The target is the thiosulfate sulfurtransferase GlpE from Usitatibacter.

Target sequence: MANAPVVREIPATELKAMFDRGETFELIDVRTRAERSIAEIHGSRLLDQGSYDALTQLDHDTPLVFTCHHGERSRQAAQHFAQLGFENVSNVSDGIDGWSLSVDPGVRRY

Starting minibinder sequence: MSKKEKRARRLIRRALRKLERLRKQGKDSFEVSFAKKILKNAYKRPDPESVGSRDKLLFARFILQ

Predicted complex (target, then binder):
Amino acid sequence: MANAPVVREIPATELKAMFDRGETFELIDVRTRAERSIAEIHGSRLLDQGSYDALTQLDHDTPLVFTCHHGERSRQAAQHFAQLGFENVSNVSDGIDGWSLSVDPGVRRY
Amino acid sequence: MSKKEKRARRLIRRALRKLERLRKQGKDSFEVSFAKKILKNAYKRPDPESVGSRDKLLFARFILQ
């Protein structure tokens, strides 16, 4: 059995830096719709059945960045996509909470 | 086990039961399967004082809405 690719753990400040550099990637929010209605990171898309189906059809060199509230749920989703063969997978280790605290205080915390 | 832990376990169990009902009703989806996986792990370690456990309890409450 081949080893699973490593999921990179990045802080919200590195996600901001990626945006600032104009890097191209999919930013995937694995929270519930209810949580997303409270606050969201601009440029993120919610993971549901439809977006899951679309994402699994992407070329496996497509950069994927996963986020949730604090990074735990998104780490599991990131690992799942790495197991599917995606080669450039990152997890925002401090989630939207870290984004609010360190990047954009206009994003509501909960 | 403490009262807080017992309450956390009951909340997570309720959320897991709702997710299983959705699956059996033919409403199975990636997000339902993913939520079940997340909460089954939390059910083993429902410490309401940790940030990770609090996140899982909040997640469970959103599911039960």

Every structure and every effect on binding described here comes from computational prediction, not from measurement.

The first design carries F30Q. The binder's Phe30, in helix 2, rests against the target's Leu47, Tyr52 and His80, and its backbone hydrogen bonds to target Gln49. Status of F30Q: predicted affinity is greatly diminished versus the starting design, which remains the running best. The binder can no longer be placed reliably on the target. Glutamine could offer the same backbone bond, so the likely loss is the ring that fills this largely nonpolar patch.

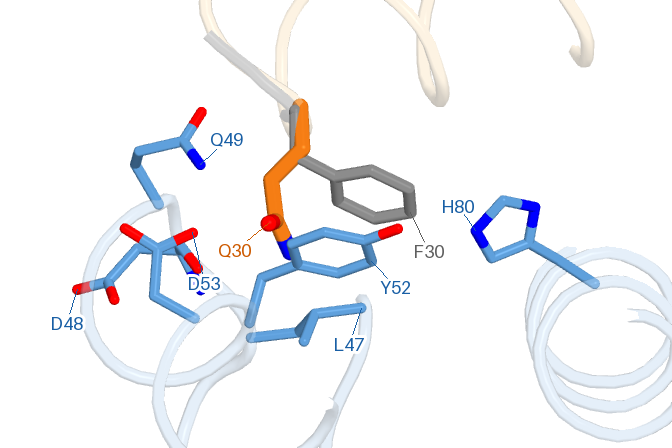
F30Q overlaid on the earlier pose, with the old side chain gray, the new one orange and target residues, including Leu47, Tyr52 and His80, blue. In every panel, a dashed line is a polar contact in that particular model; the text goes by what most predictions agree on, which may be fewer bonds.

D55T alters helix 3, where binder Asp55 forms a salt bridge with the target's Arg73, hydrogen bonds to its His69, touches its His70 and lies near the like charge of its Glu35. Relative to the running best, D55T weakens the predicted association. The new contacts are uncertain. Losing the carboxylate beside Arg73 probably costs more than relief from Glu35 returns.

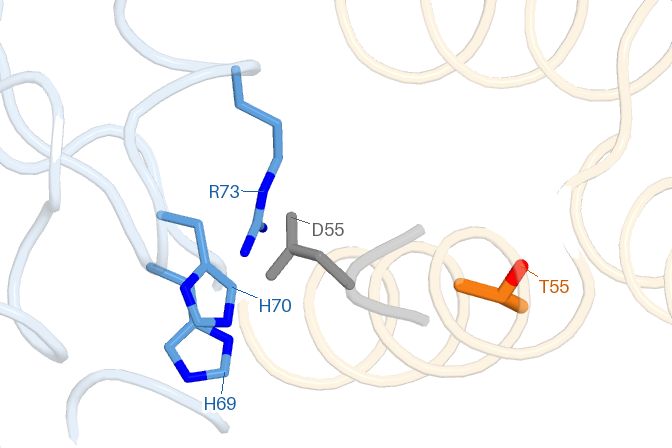
D55T overlaid on the earlier pose, with target His69, His70 and Arg73.

K37L replaces a lysine in the binder's helix 2 that only grazes target Gln76. With K37L, binding holds about steady, per model, and the change is not kept. Leucine grazes Gln76 too, while binder Glu31 now sits near the like charge of target Asp48. Position 37 seems too peripheral for this swap to matter.

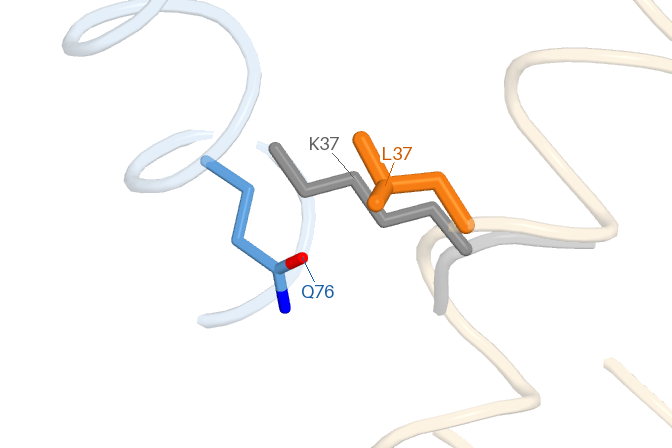
K37L beside target Gln76.

F30H/E31N/I38T changes three residues of helix 2. Binder Phe30 occupies the patch around target Tyr52, binder Glu31 touches target Asp48 and bonds to the backbone of target Gln49, and binder Ile38 lies against target Arg73 and Gln76. Predicted affinity for this design is greatly diminished versus the running best. No dependable bound arrangement emerges. Making two hydrophobic contacts smaller and more polar is a plausible cause, but the three effects cannot be separated.

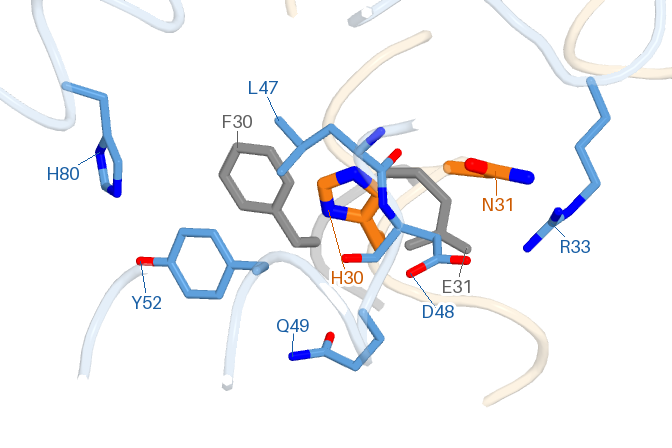
F30H and E31N overlaid on the earlier pose, with target Leu47, Asp48, Gln49, Tyr52 and His80.

F34L/V51Q/F59L spans helices 2 and 3. Binder Phe34 contacts the target's Val30, Arg73, Gln76 and Ala77, binder Val51 meets target His70, and binder Phe59 covers target Thr32 and Arg73. Relative to the running best, the combination sharply weakens the modelled association. The binder's position is left unresolved. Leucines may be unable to replace the two flat rings around Arg73, though V51Q could also contribute.

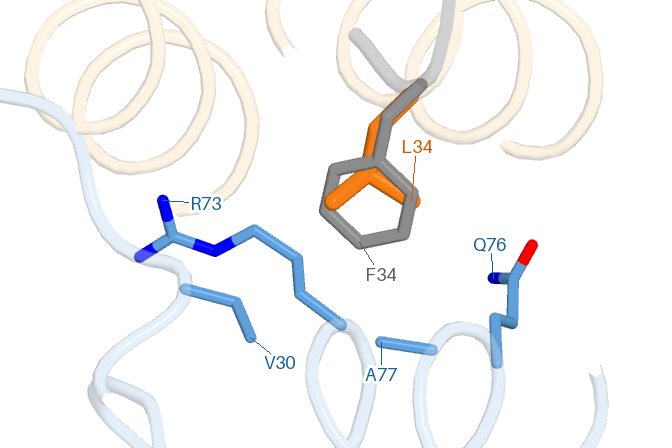
F34L overlaid on the earlier pose, with target Val30, Arg73, Gln76 and Ala77.

E31K/V51Q/D55Q changes binder Glu31, beside target Asp48 and Gln49, along with binder Val51 and Asp55, which both touch target His70. With these changes, binding drops, per model. The complex is too uncertain to read contacts from. Like D55T, this design removes the charge that pairs with target Arg73, which may account for part of the drop.

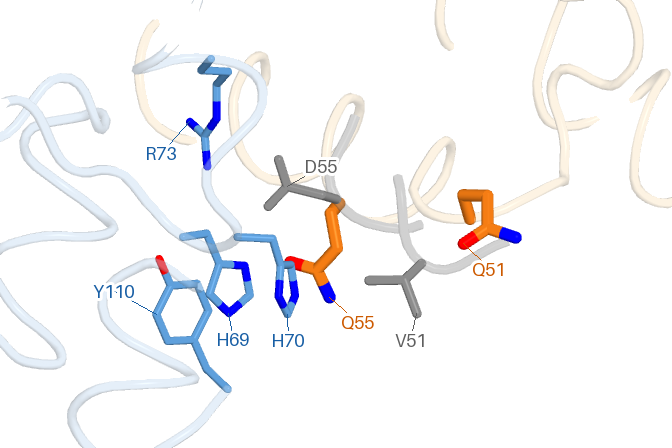
D55Q and V51Q overlaid on the earlier pose, with target His69, His70, Arg73 and Tyr110.

V51K changes only the binder valine that leans on target His70. Status of V51K: computed affinity is greatly diminished versus the running best. No clear docking is found. A compact nonpolar side chain probably suits the histidine ring better than a long, charged one that needs to stay hydrated.

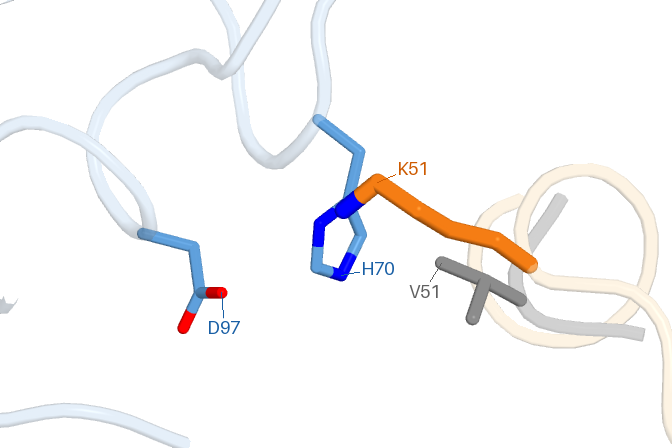
V51K overlaid on the earlier pose, with target His70 and Asp97.

F30H/F34Y/K56E alters the binder's rings at Phe30, by target Tyr52, and Phe34, by target Ala77. It also reverses the charge of binder Lys56, which forms a salt bridge with target Glu72. Relative to the running best, the predicted association is much weaker. The new contacts cannot be assigned. Both rings become more polar and an attraction becomes a possible repulsion, so any of the changes could be responsible.

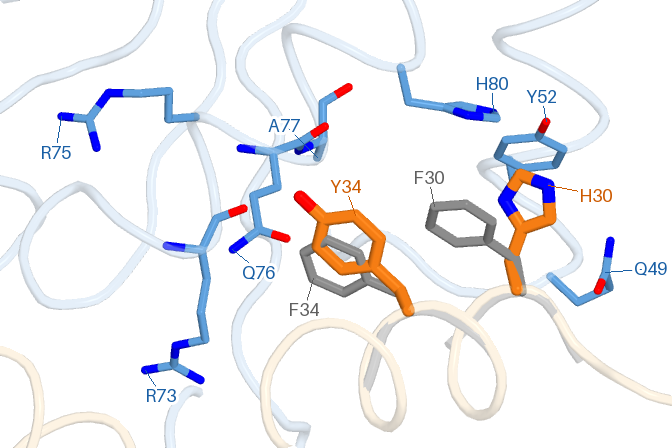
F34Y and F30H overlaid on the earlier pose, with target Tyr52, Arg73, Gln76, Ala77 and His80.

L58E puts an acid in helix 3, where binder Leu58 rests on target Tyr110. With L58E, modelled binding drops. The prediction does not settle on a bound position. The likely reason is that glutamate offers less nonpolar surface and is costly to shield from water.

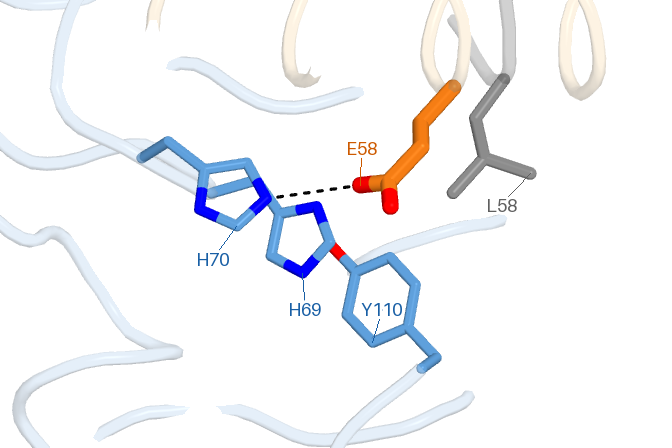
L58E with target His69, His70 and Tyr110.

F34Y, now alone, adds a hydroxyl to the binder ring that sits among target Val30, Arg73, Gln76 and Ala77. Expected affinity is greatly diminished versus the running best. There is no trustworthy placement, but the result suggests a snug pocket with no room or partner for the hydroxyl. This change could by itself explain the loss with F30H/F34Y/K56E, although that does not clear the other two.

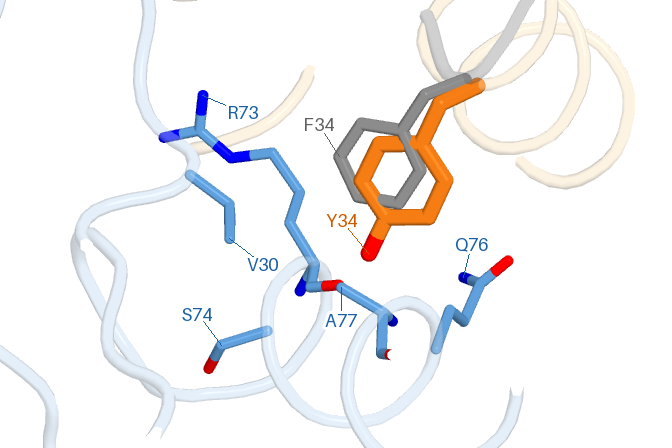
F34Y overlaid on the earlier pose, with target Val30, Arg73, Ser74, Gln76 and Ala77.

S29T adds a methyl group to binder Ser29, which touches target Gln49 from the loop before helix 2. Relative to the running best, S29T strengthens the predicted association, and it is carried forward. Thr29 touches the same glutamine, while binder Asp55 loses its hydrogen bond to target His69. These contacts do not explain the gain; threonine may steady the start of the helix.

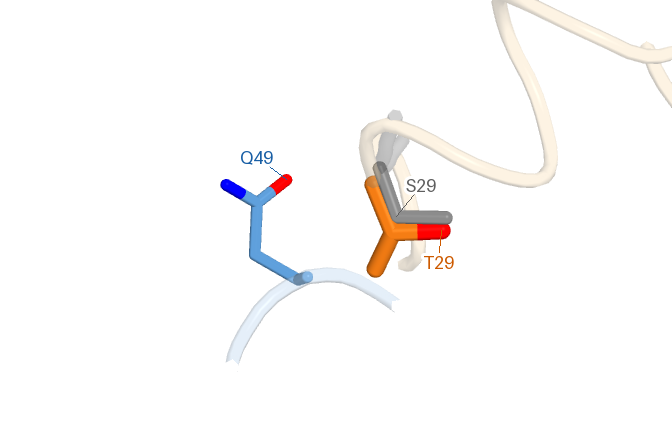
S29T beside target Gln49.

R17K/K56V/L58I is made on the S29T design. Binder Arg17, in helix 1, has no lasting contact with the target, binder Lys56 pairs with target Glu72, and binder Leu58 meets target Tyr110. Binding rises, per model, and all three changes join the running best.

Binder Lys17 still makes no regular contact, Val56 only brushes target Glu72, and binder Ile58 lies against target His69. Binder Asn41 gains a hydrogen bond to target Gln76, and binder Asp55 now touches Glu72 and bonds to its backbone, while binder Thr29 leaves target Gln49. The Lys56 salt bridge is evidently dispensable in this setting. Helix 3 may seat better against the target, but no single change can be credited.

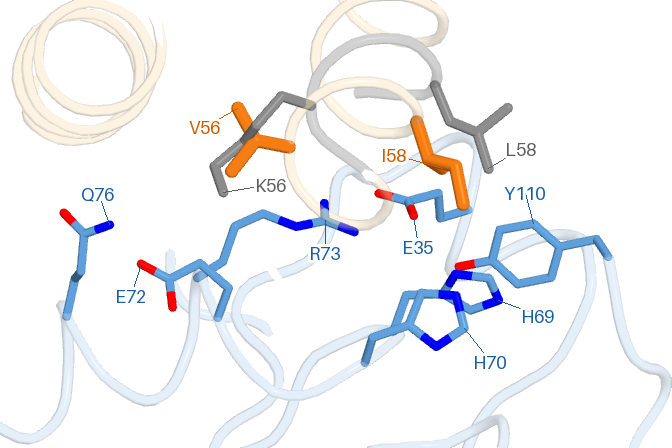
L58I and K56V with target His69, His70, Glu72 and Tyr110.

N41R lengthens binder Asn41, the helix 2 residue that hydrogen bonds to target Gln76. Status of N41R: predicted affinity is greatly diminished versus the running best. Arginine hardly touches Gln76. Binder Asp55 loses its bonds to the backbone of target Glu72 and Arg73 and returns to target His69. Renewed contacts of binder Thr29 with target Gln49 and binder Phe34 with Arg73 do not compensate. The bulkier residue seems both to forfeit its own bond and to shift the interface nearby.

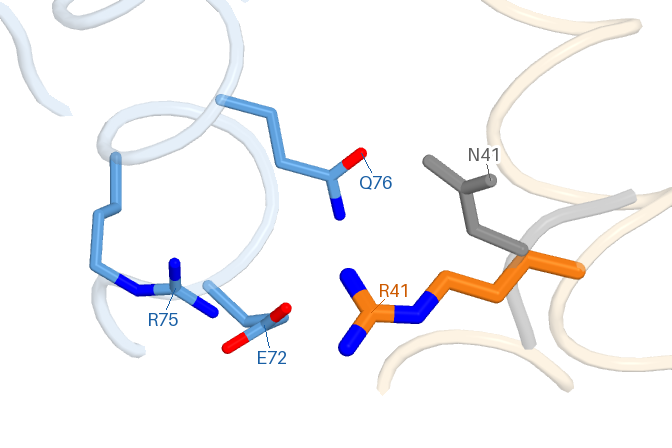
N41R with target Glu72, Arg75 and Gln76.

F59D swaps the binder ring that covers target Thr32 and Arg73 for a short acid. Relative to the running best, it severely weakens the computed association. The bound geometry is uncertain. Although aspartate could in principle pair with the arginine, this site appears to depend on the ring's broad surface.

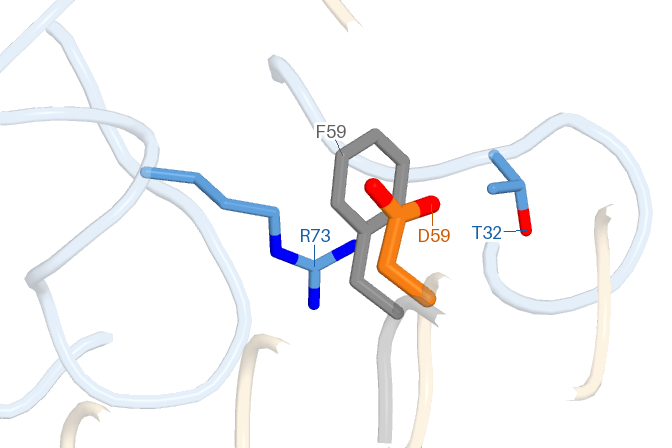
F59D with target Thr32 and Arg73.

I38N places an amide where binder Ile38 lies against target Arg73 and Gln76. With I38N, binding drops steeply, per model. Asn38 hydrogen bonds to Gln76, binder Arg45 gains a salt bridge with target Glu72, and binder Phe34 reaches Arg73. However, the isoleucine's packing is gone, as are the bonds from binder Asp55 to the backbone of Glu72 and Arg73. The new polar contacts are probably worth less than those they displace.

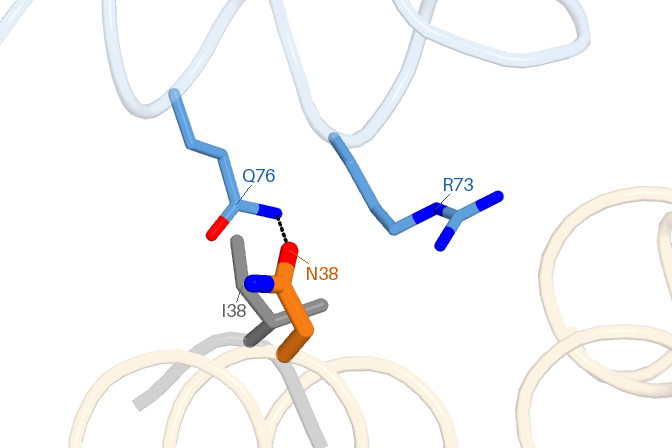
I38N with target Arg73 and Gln76.

A35G removes the methyl group of binder Ala35, a helix 2 residue with no consistent target contact. Modelled affinity is improved over the running best, and the change is kept. Gly35 makes no consistent contact either, but binder Arg54 now rests on target His70. Glycine usually destabilizes a helix, so the gain may come from a small adjustment in how the binder's helices fit together; the contacts leave the cause open.

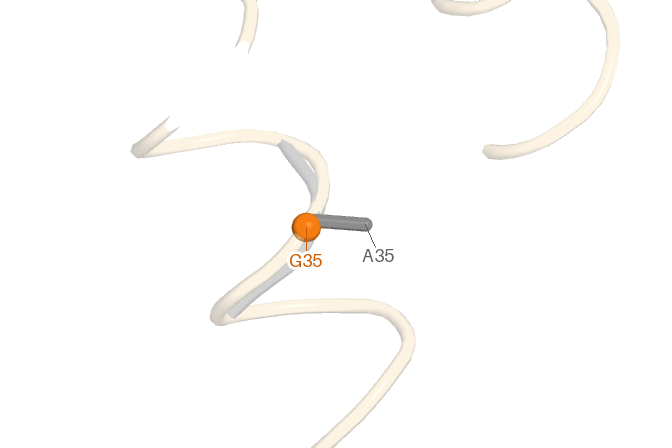
A35G, with no target residue near enough to be drawn.

F59D is made again, now on the design carrying Gly35, where binder Phe59 still covers target Thr32 and Arg73. Relative to the running best, it greatly weakens the predicted association. Asp59 touches Arg73 and forms a salt bridge with it, but loses Thr32 and sits near the like charge of target Glu35. The binder's Arg54, Asp55 and Phe62 lose their packing against the target's His70, Arg73 and Tyr110, respectively, while binder Ile38 picks up target Gln76. Even with the salt bridge formed, an acid appears to be a poor substitute for the ring.

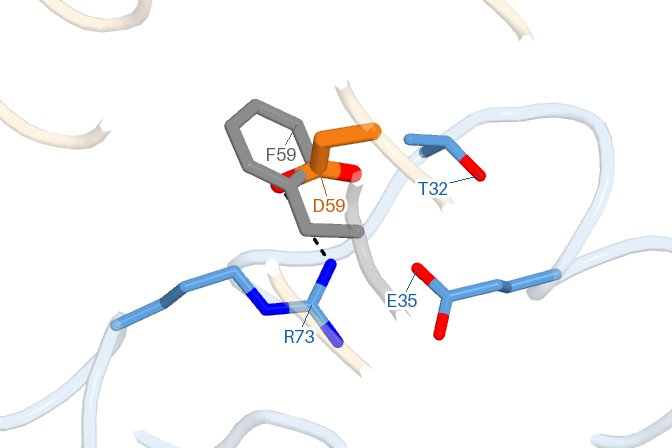
F59D with target Thr32, Glu35 and Arg73.

The best design overall carries R17K/S29T/A35G/K56V/L58I. It is predicted to bind far better than the start, with a confidently modelled interface.

Final sequence: MSKKEKRARRLIRRALKKLERLRKQGKDTFEVSFGKKILKNAYKRPDPESVGSRDVLIFARFILQ

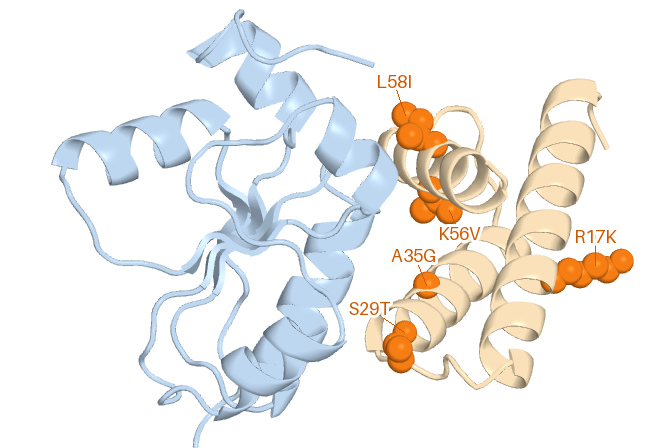
The final complex, with the target pale blue, the binder pale orange and the side chains that differ from the start as orange spheres.

The predictions favor a binder that presents a hydrophobic face on helices 2 and 3. Phenylalanine is preferred at binder position 30, against target Leu47, Gln49 and Tyr52; at 34, against target Gln76 and Ala77; and at 59, against target Thr32 and Arg73. Binder Phe62 covers target Ala34, Glu35, Ile38 and Tyr110, though no design varies it. Branched nonpolar side chains suit binder positions 38, 51 and 58, which meet target Arg73, His70 and His69, respectively.

Among polar contacts, the predictions favor binder Asp55, which pairs with target Arg73 and bonds to the backbone of target His70, Glu72 and Arg73, and binder Asn41, which bonds to target Gln76. The predicted gains come from changes around this core, including threonine at 29 and glycine at 35. In the binder, the predictions argue against polar replacements for the rings, even tyrosine at 34, and against lysine at 51, glutamate at 58, arginine at 41 or loss of the charge at 55. They also disfavor trading hydrophobic packing at 38 or 59 for a new hydrogen bond or salt bridge.